On one helix of the target, a leucine sits among arginines and lysines: a greasy spot in a strongly basic surface. A binder here has to cover the leucine and answer the positive charge around it.

The target is the large ribosomal subunit protein uL22 from the Patescibacteria group, possibly one domain of it: MSNGAKAILKNYRQSPRKVRLVADAIRGKSVSRAEILLTHMDKLAAKQVKKLLAAAVANAKQGGLEKENLLIKNIAVDKGFVFKKSMPRARGRATPIRKRTSHITLELRSSGSNNEVRSKK

The binder is an 88-residue miniprotein, and the first working design is: SRFRRIMELPREAMKRFKKLGVSEEFYDKLSVLIYDKIFDILDEYFGDDEDDDDEDEDEEALAEIEREVLEFIEKLIAIAEKIIKRNQ

Modelled complex:
């Protein structure tokens, strides 16, 4: 059992810049507030992050933690695989297109359990 | 980076709203509005299929994005200031 939980999604088909906006909106917030914020963002990336958050909460509950005591410790967005394609264009033969993906790592912590764990060195 | 600067704009705005004393509910609504707007602006300029992360430098597009974000944020700050002043 841990005093936090983690969930990871790799190669989500959305650019890291856009996913980082969603991440920035919820970083450091309570899970309850983050869920509300994500629900009101009318973006596919927000819906996906909400699913990832639910997975992390489920993992935390298996560790005996309560949702009401969970904070977003961190949400990290890294570059994933990049699909390169060519698209026909009016002025020439083809324009390169990069279809980017993102790795999303969501970490939760309990709002006080770190002190209990850290005090036992 | 220029995208880093764009991300600082909402963070500074949210600090200003907190200092203004907006309610927790209003604070959350303002956060959603700002980040949603920036997402829409990025989508308008880059779409889902292209992204400057690797090469950085559609400097003209990023400057336009920054201006649009600032304009939207200033509008929201003005609204929040009016609401707080009315309640004094």
């Amino acid at each position: 059992m841990s005093n936090g939980a983690k969930a990871i999604l790799k190669n989500y088909r959305q650019s890291p810049r856009k996913v980082r906006l969603v991440a920035d909106a919820i970083r450091g917030k309570s899970v309850s507030r983050a869920e509300i914020l994500l629900t009101h963002m009318d973006k596919l990336a927000a819906k996906q992050v909400k699913k990832l958050l639910a997975a992390a909460v489920a993992n935390a509950k298996q560790g005996g933690l309560e949702k009401e005591n969970l904070l977003i410790k961190n949400i990290a967005v890294d570059k994933g695989f990049v699909f390169k394609k060519s698209m026909p264009r009016a002025r020439g033969r083809a324009t390169p297109i990069r279809k980017r993906t993102s790795h999303i790592t969501l970490e939760l912590r309990s709002s006080g359990s770190n002190n209990e764990v850290r005090s036992k060195k | 980076s220029r995208f880093r600067r764009i991300m600082e704009l909402p963070r500074e705005a949210m600090k200003r709203f907190k200092k203004l004393g907006v309610s927790e509910e209003f604070y959350d609504k303002l956060s959603v509005l700002i980040y949603d707007k920036i997402f829409d602006i990025l989508d308008e300029y880059f779409g889902d299929d292209e992204d400057d992360d690797d090469e950085d430098e559609d400097e003209e597009a990023l400057a336009e994005i920054e201006r649009e974000v600032l304009e939207f944020i200033e509008k929201l700050i003005a609204i929040a200031e009016k609401i707080i002043k009315r309640n004094q």

The leucine is the target's L21. Binder residues M7, Y35, I38, F39 and L42 all pack against it, while binder acids face the target's R33, K18 and K43. Structures and effects alike are computed, not measured: each effect comes from comparing a structure prediction model's interface scores. Every round mutates the working design, which changes only when a round's mutations are carried forward.

## Round 1: helix 2 and a loop acid

In the binder's helix 2, E24 forms a salt bridge with the target's R33, Y35 packs on L21, D24 and A25, and L42 packs on R17 and L21. Loop residue D56 has no steady contact. Is E24V/Y35I/L42F/D56S likely to make the binder stickier toward the target?

No, likely much less sticky. V24 only grazes R33, I35 keeps L21 alone, F42 keeps only R17, and the whole pose shifts. Valine has no charge to offer R33, which may be part of the loss, but the four mutations can't be separated. The working design stands.

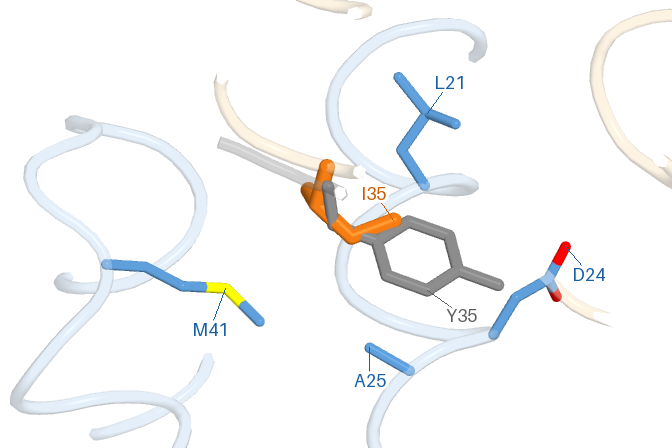
Close-up of Y35I, with the old side chain gray, the new one orange and the target's L21, D24, A25 and M41 blue. These views use one predicted model apiece and draw its polar contacts as dashes; some don't hold up in repeat predictions, and the text doesn't count them.

## Round 2: charges on three segments

R11, in helix 1, pairs with the target's D24 but sits near the like-charged R27. D43 (helix 2) and D48 (loop) both form salt bridges with the target's K18, and L62 (helix 3) grazes R17. How does R11K/D43P/D48N/L62Q change affinity for the target?

Probably lowers it, by a wide margin. The model finds no reliable placement, so no new contacts can be read. One suspect is proline, which tends to disrupt a helix and here also removes an acid facing K18. The working design is kept.

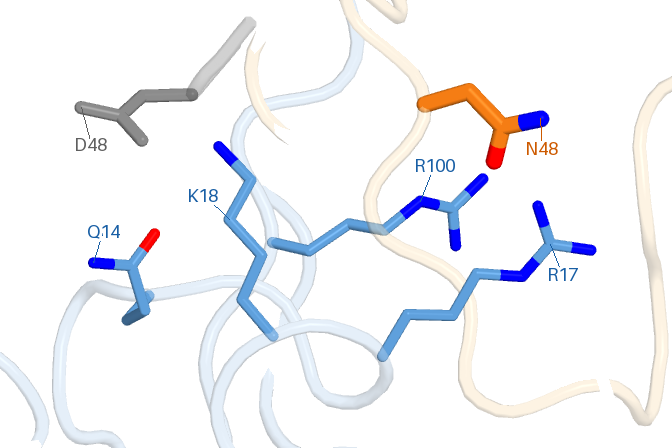
Close-up of D48N, laid onto the earlier design's pose, with the target's Q14, R17, K18 and R100.

## Round 3: a helix 1 methionine

M7 packs on the target's L21 and D24, and loop residue D54 lightly touches K79. Is the M7S/D54V variant worth pursuing for binding?

No, it is predicted to bind far worse. S7 merely brushes L21 and D24, and V54 has no steady contact. Elsewhere, the binder's D36 loses its salt bridge with the target's K43. Serine is small and polar, so it probably covers L21 poorly. Neither mutation is kept.

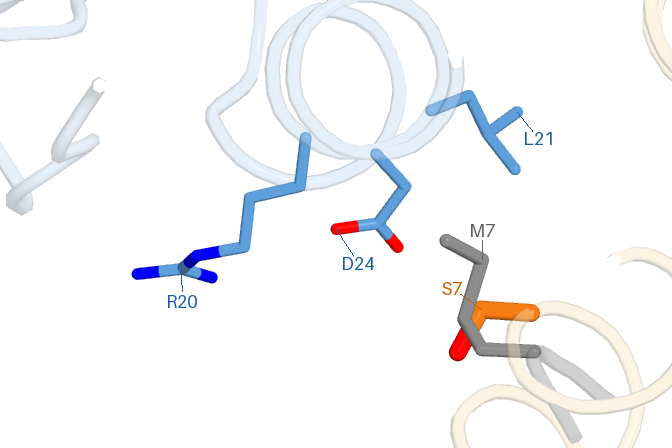
Close-up of M7S, with the target's R20, L21 and D24.

## Round 4: the end of helix 2 and its loop

D43 pairs with the target's K18, and F46 skims R17. In the loop, D51 makes a hydrogen bond to R100 through its backbone, and D53 lies lightly against R17, K79 and R100. Relative to the working design, is the D43P/F46I/D51A/D53I variant a tighter or a looser binder of the target?

Looser, by a large predicted margin, and again without a trustworthy pose. D43P also appears in round 2, so a proline in this helix looks suspect, though both times it has company. The working design remains as it was.

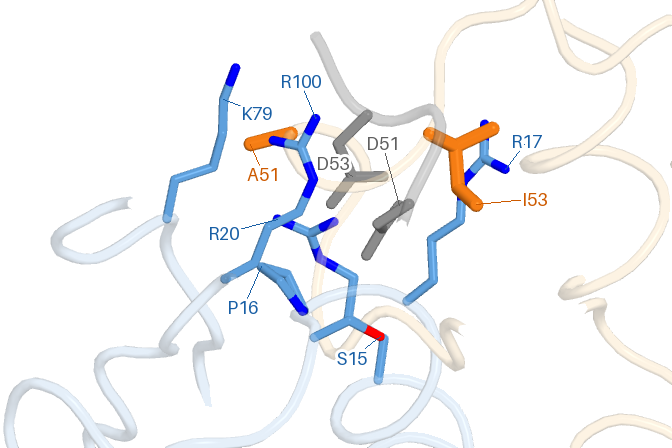
Close-up of D51A and D53I, laid onto the earlier design's pose, with the target's S15, P16, R17, R20, K79 and R100.

## Round 5: an acid and an aromatic

D28 forms a salt bridge with the target's R33 and packs on L37. F39 packs on K18, L21, K43 and A45. Suppose D28A/F39Y were present. Would this binder become a poorer binder of the target?

Yes, a poorer one, by the model's estimate. Y39 keeps its old contacts and adds V22 and a hydrogen bond to Q14, but A28 hardly reaches R33 or L37. Alanine's missing charge may outweigh those additions, though the pair leaves each share unknown. Both mutations are dropped.

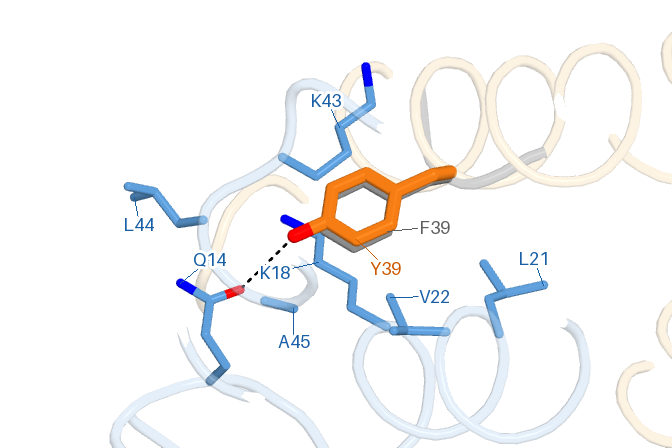
Close-up of F39Y, with the target's Q14, K18, L21, V22, K43, L44 and A45.

## Round 6: resizing the greasy face

I38 packs on the target's L21, and L42 packs on both R17 and L21. If the binder carried I38F/L42V, would its binding to the target get stronger?

No, it would be expected to weaken badly. No dependable pose emerges. One side chain grows and the other shrinks, so the fit around L21 may suffer. The working design is unchanged.

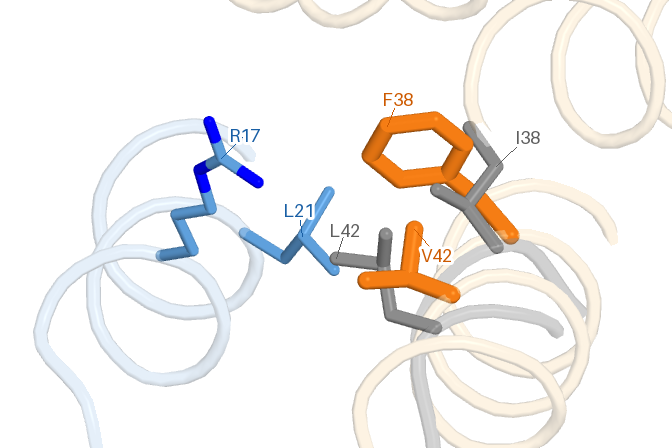
Close-up of L42V and I38F, laid onto the earlier design's pose, with the target's R17 and L21.

## Round 7: near the start of helix 1

F3 packs on the target's R17, and D54 brushes K79. Is F3M/D54P likely to make the binder stickier toward the target?

No, likely unchanged. M3 still packs on R17, perhaps because methionine is also large and apolar. P54 loses its light touch, M7 no longer packs on the target's D24, and D48 loses its salt bridge with K18. Without a gain, neither mutation is carried forward.

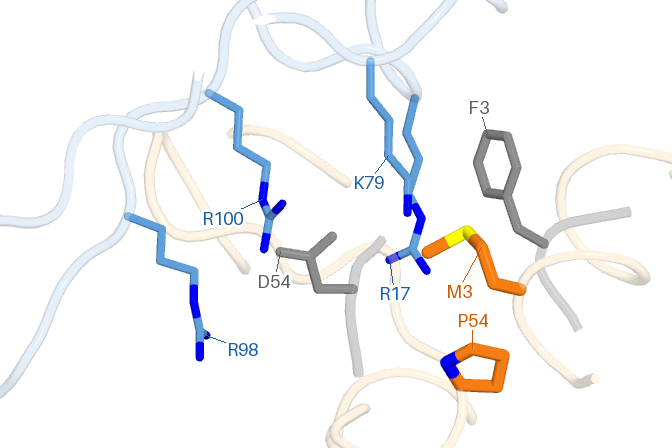
Close-up of F3M and D54P, with the target's R17, K79, R98 and R100.

## Round 8: the acidic loop

D49 packs on the target's I97, while E50, D52 and D54 lightly touch R98, R17 and K79 respectively. How does D49E/E50I/D52Y/D54Y change affinity for the target?

Probably lowers it, and sharply. The predicted pose is too uncertain to read. Three acids near basic target residues become uncharged, a plausible cost. The working design stays.

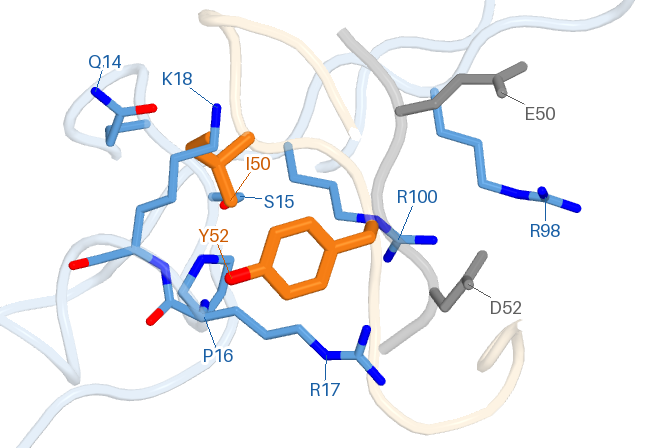
Close-up of D52Y and E50I, laid onto the earlier design's pose, with the target's Q14, S15, P16, R17, K18, R98 and R100.

## Round 9: four scattered positions

F3 packs on the target's R17 and I38 on L21. G47 and D51 make backbone hydrogen bonds to K18 and R100. Is the F3D/I38W/G47D/D51M variant worth pursuing for binding?

No, it is predicted to bind far worse, with no pose worth interpreting. Tryptophan is much bulkier than isoleucine and may not fit against L21, but any of the four could be at fault. None is kept.

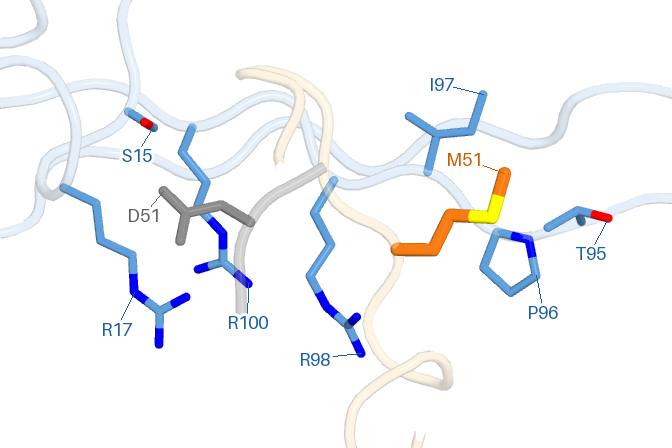
Close-up of D51M, laid onto the earlier design's pose, with the target's S15, R17, T95, P96, I97, R98 and R100.

## Round 10: an acid beside K43

D36 packs on the target's M41 and forms a salt bridge with K43. D52 grazes R17. Relative to the working design, is the D36Q/D52I variant a tighter or a looser binder of the target?

Neither; predicted affinity matches the reference. Q36 makes a hydrogen bond to the backbone of the target's D42, I52 skims R100, and the binder's D43 gains a salt bridge with K43. Glutamine lacks charge but stays polar, which may soften the swap. The working design is retained.

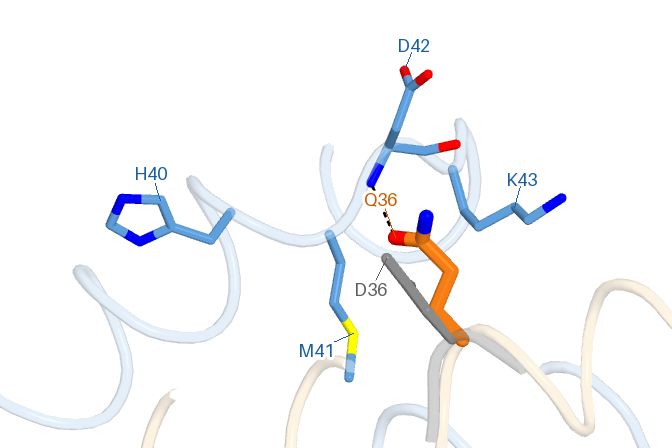
Close-up of D36Q, with the target's H40, M41, D42 and K43.

## Round 11: longer acids

L33 has no steady contact. D43 and D48 form salt bridges with the target's K18, and D53 lightly touches R17, K79 and R100. Suppose L33K/D43E/D48E/D53T were present. Would this binder become a poorer binder of the target?

No, a better one, the model predicts. E43 keeps D43's contacts, E48 trades its salt bridge for a backbone hydrogen bond to K18, T53 grazes only R100, and K33 touches nothing steadily. These contacts don't explain the gain. All four mutations are carried forward into the working design.

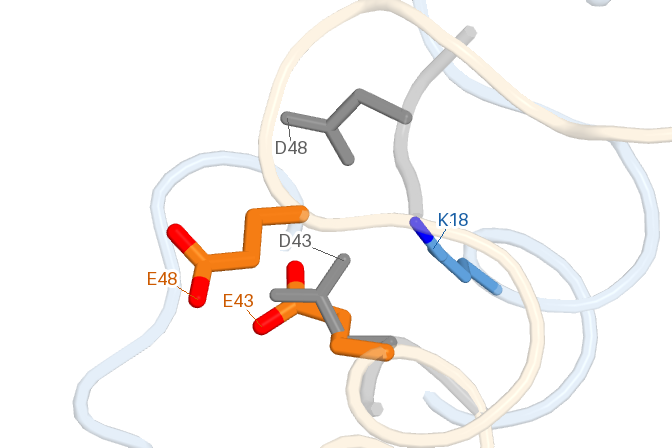
Close-up of D48E and D43E, with the old binder laid onto the new pose, and the target's K18.

## Round 12: apolar swaps

F3 packs on the target's R17, E24 forms its salt bridge with R33, F46 grazes R17, and E50 has no steady contact. If the binder carried F3M/E24L/F46L/E50V, would its binding to the target get stronger?

No, it would be expected to weaken greatly. L24 still packs on R33 but cannot pair with its charge, a likely contributor. M3 only skims R17, L46 loses it, V50 brushes K18, and Y35 loses a hydrogen bond to the target's D24. The round 11 design stands.

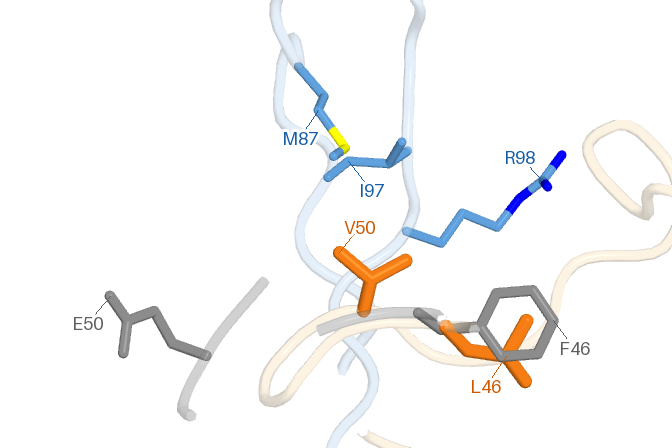
Close-up of E50V and F46L, with the old binder laid onto the new pose, and the target's M87, I97 and R98.

## Round 13: position 39 again

F39 packs on the target's K18, L21, K43 and A45, while E50 has no steady contact. Is F39I/E50V likely to make the binder stickier toward the target?

Yes, likely stickier. I39 keeps K18, L21 and K43 but gives up A45, and V50 still touches nothing steadily. M7 now packs on the target's R20, while G47 loses its hydrogen bond to K18. Isoleucine stays apolar against L21, but the contacts alone don't account for the gain. Both mutations join the working design.

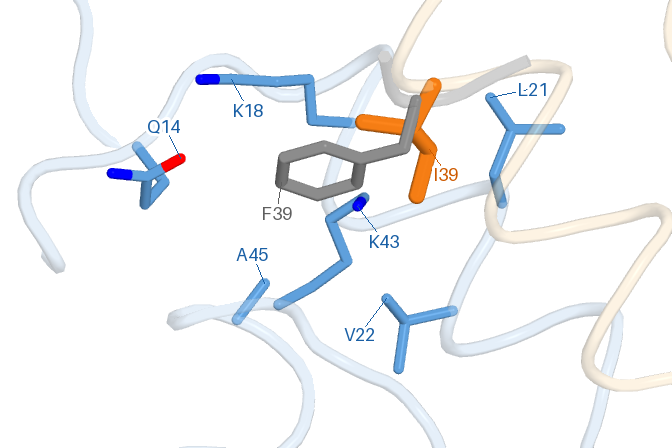
Close-up of F39I, with the target's Q14, K18, L21, V22, K43 and A45.

## Round 14: three segments at once

D28 pairs with the target's R33 and packs on L37, I38 packs on L21, E55 has no steady contact, and L62 grazes R17. How does D28P/I38L/E55M/L62R change affinity for the target?

Probably lowers it, by a wide margin, and no pose can be trusted. Proline within helix 2 removes a charge and may disturb the helix, though the others could contribute. The round 13 design is kept.

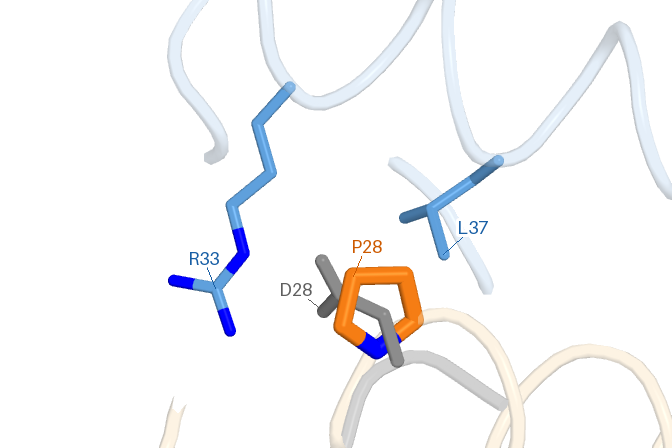
Close-up of D28P, laid onto the earlier design's pose, with the target's R33 and L37.

## Round 15: reshuffled acids

D36 now packs on the target's M41 and K43, with a hydrogen bond to the backbone of D42. E43 packs on K18 and pairs with it, D49 grazes R98 and K99, and T53 has no steady contact. Is the D36M/E43D/D49E/T53E variant worth pursuing for binding?

No, it is predicted to bind worse. M36 keeps only M41, D43 keeps the salt bridge but not the packing, and positions 49 and 53 behave as before. Methionine can't replace aspartate's polar contacts, a possible cause. Nothing is carried forward.

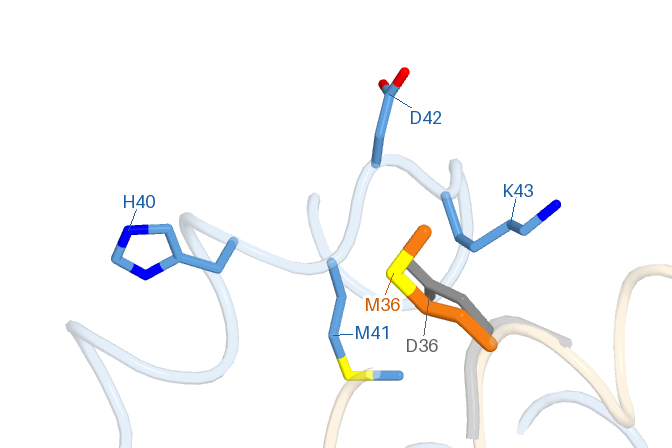
Close-up of D36M, with the target's H40, M41, D42 and K43.

## Round 16: one aromatic for another

Y35 packs on the target's L21, D24 and A25 and forms a hydrogen bond with D24. F46 grazes R17. Relative to the working design, is the Y35W/F46A variant a tighter or a looser binder of the target?

Looser, by a large predicted margin, with no clear pose. Tryptophan is aromatic too, but it is bulkier and lacks tyrosine's hydroxyl, which may matter beside D24. The working design holds.

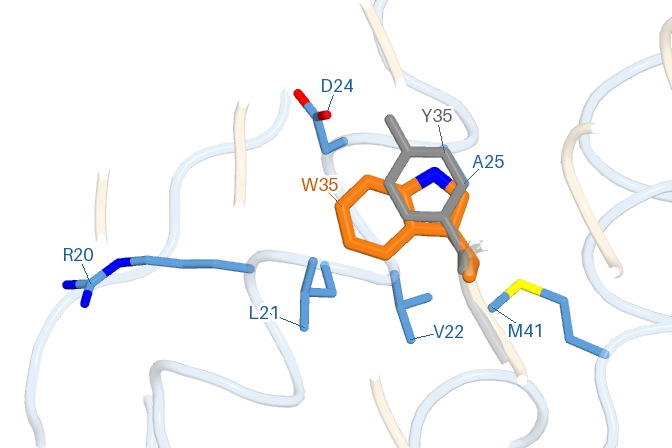
Close-up of Y35W, laid onto the earlier design's pose, with the target's R20, L21, V22, D24, A25 and M41.

## Round 17: two loop positions

V50 has no steady contact. D52 now packs on the target's R17 and forms a salt bridge with K79. Suppose V50D/D52Q were present. Would this binder become a poorer binder of the target?

Yes, a poorer one, by prediction. D50 gains a backbone-to-backbone hydrogen bond with R98, and Q52 makes one to R17 but loses the salt bridge, as expected of a neutral side chain. Farther away, F3 stops packing on R17 and L21. Both mutations are dropped.

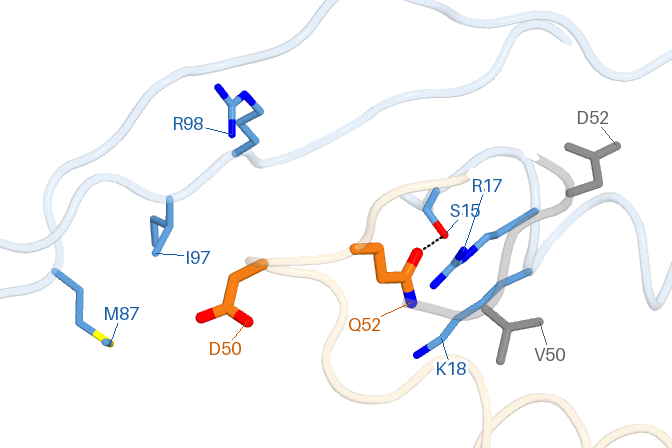
Close-up of D52Q and V50D, with the old binder laid onto the new pose, and the target's S15, R17, K18, M87, I97 and R98.

## Round 18: grease in place of charge

S31 grazes the target's A25, E43 packs on K18 and pairs with it, F46 grazes R17, and E55 has no steady contact. If the binder carried S31V/E43L/F46L/E55D, would its binding to the target get stronger?

No, it would be expected to weaken greatly, despite new packing: V31 on L37, L43 on K18, L21 and K43, and L46 on R17 and K18. D55 remains without steady contact, and R11 loses its salt bridge with D24. Leucine cannot answer K18's charge, which may count for more than the added packing. The working design stays.

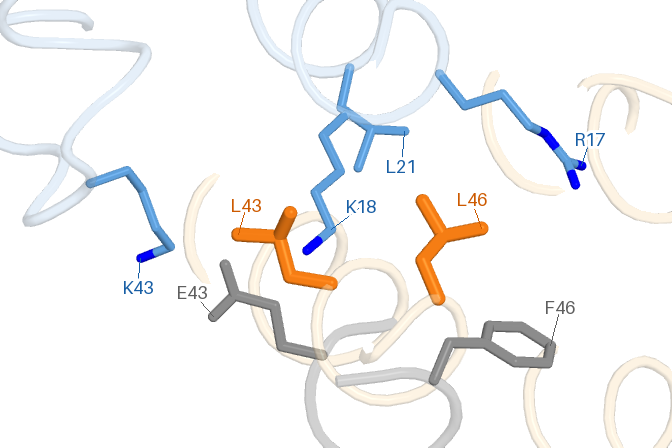
Close-up of E43L and F46L, with the old binder laid onto the new pose, and the target's R17, K18, L21 and K43.

## Round 19: two glutamines

F46 grazes the target's R17, and T53 has no steady contact. Is F46Q/T53Q likely to make the binder stickier toward the target?

No, likely far less sticky. Q46 packs on R17 and Q53 brushes R100, so the local contacts don't explain the drop. Farther off, R11 swaps its salt bridge with D24 for hydrogen bonds to the backbones of D24 and R27, and M7 loses R20. Neither mutation is kept.

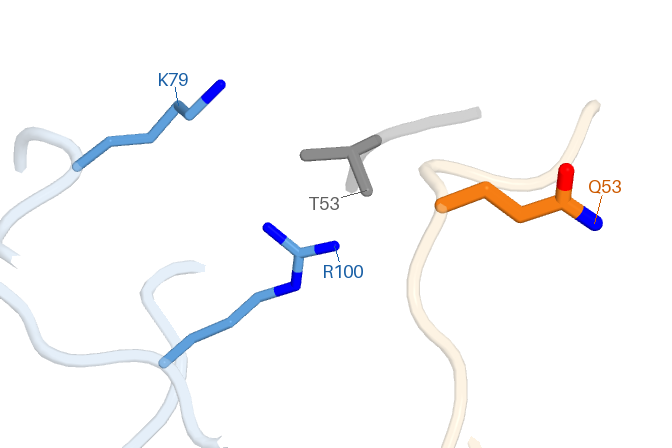
Close-up of T53Q, with the target's K79 and R100.

## What this target wants

The best design overall is the one from round 13, carrying L33K/D43E/D48E/D53T/F39I/E50V. It is predicted to bind far better than the starting design: SRFRRIMELPREAMKRFKKLGVSEEFYDKLSVKIYDKIIDILEEYFGEDVDDTDEDEDEEALAEIEREVLEFIEKLIAIAEKIIKRNQ

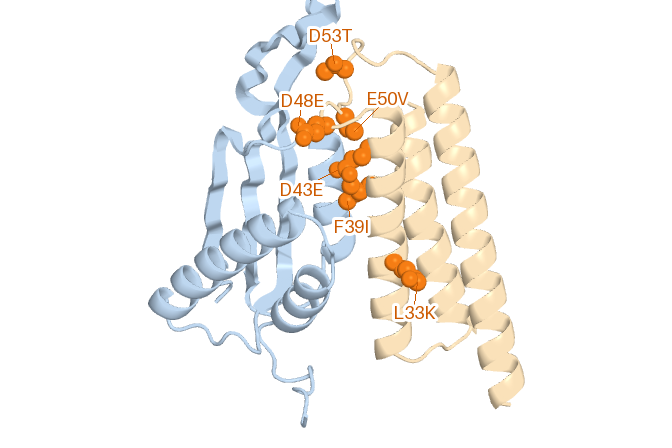
The whole final complex, with the target pale blue, the binder pale orange and the side chains that differ from the start shown as orange spheres.

The predictions favor an apolar patch over the target's L21, ringed by acids. M7, Y35, I38, I39 and, at the edge, F3 form the patch. Position 39 accepts isoleucine, position 3 tolerates methionine in one pairing, and Y35 is best left as tyrosine, since both isoleucine and tryptophan appear only in much weaker variants.

Around the patch, the predictions favor acids at 24 and 28 for R33, at 43 for K18, at 40 for K43, and at 51 and 52 for R100 and K79. Position 36 seems to need a polar side chain more than a charge. R11 suits D24, the acid in this basic surface.

They also advise against proline in helix 2, and against trading an acid that faces a lysine or arginine for a greasy side chain, even one that packs well. F46 is worth leaving alone: every replacement tried falls in a far weaker variant, though never by itself. Most rounds combine mutations, so these are leanings to test singly, not settled rules.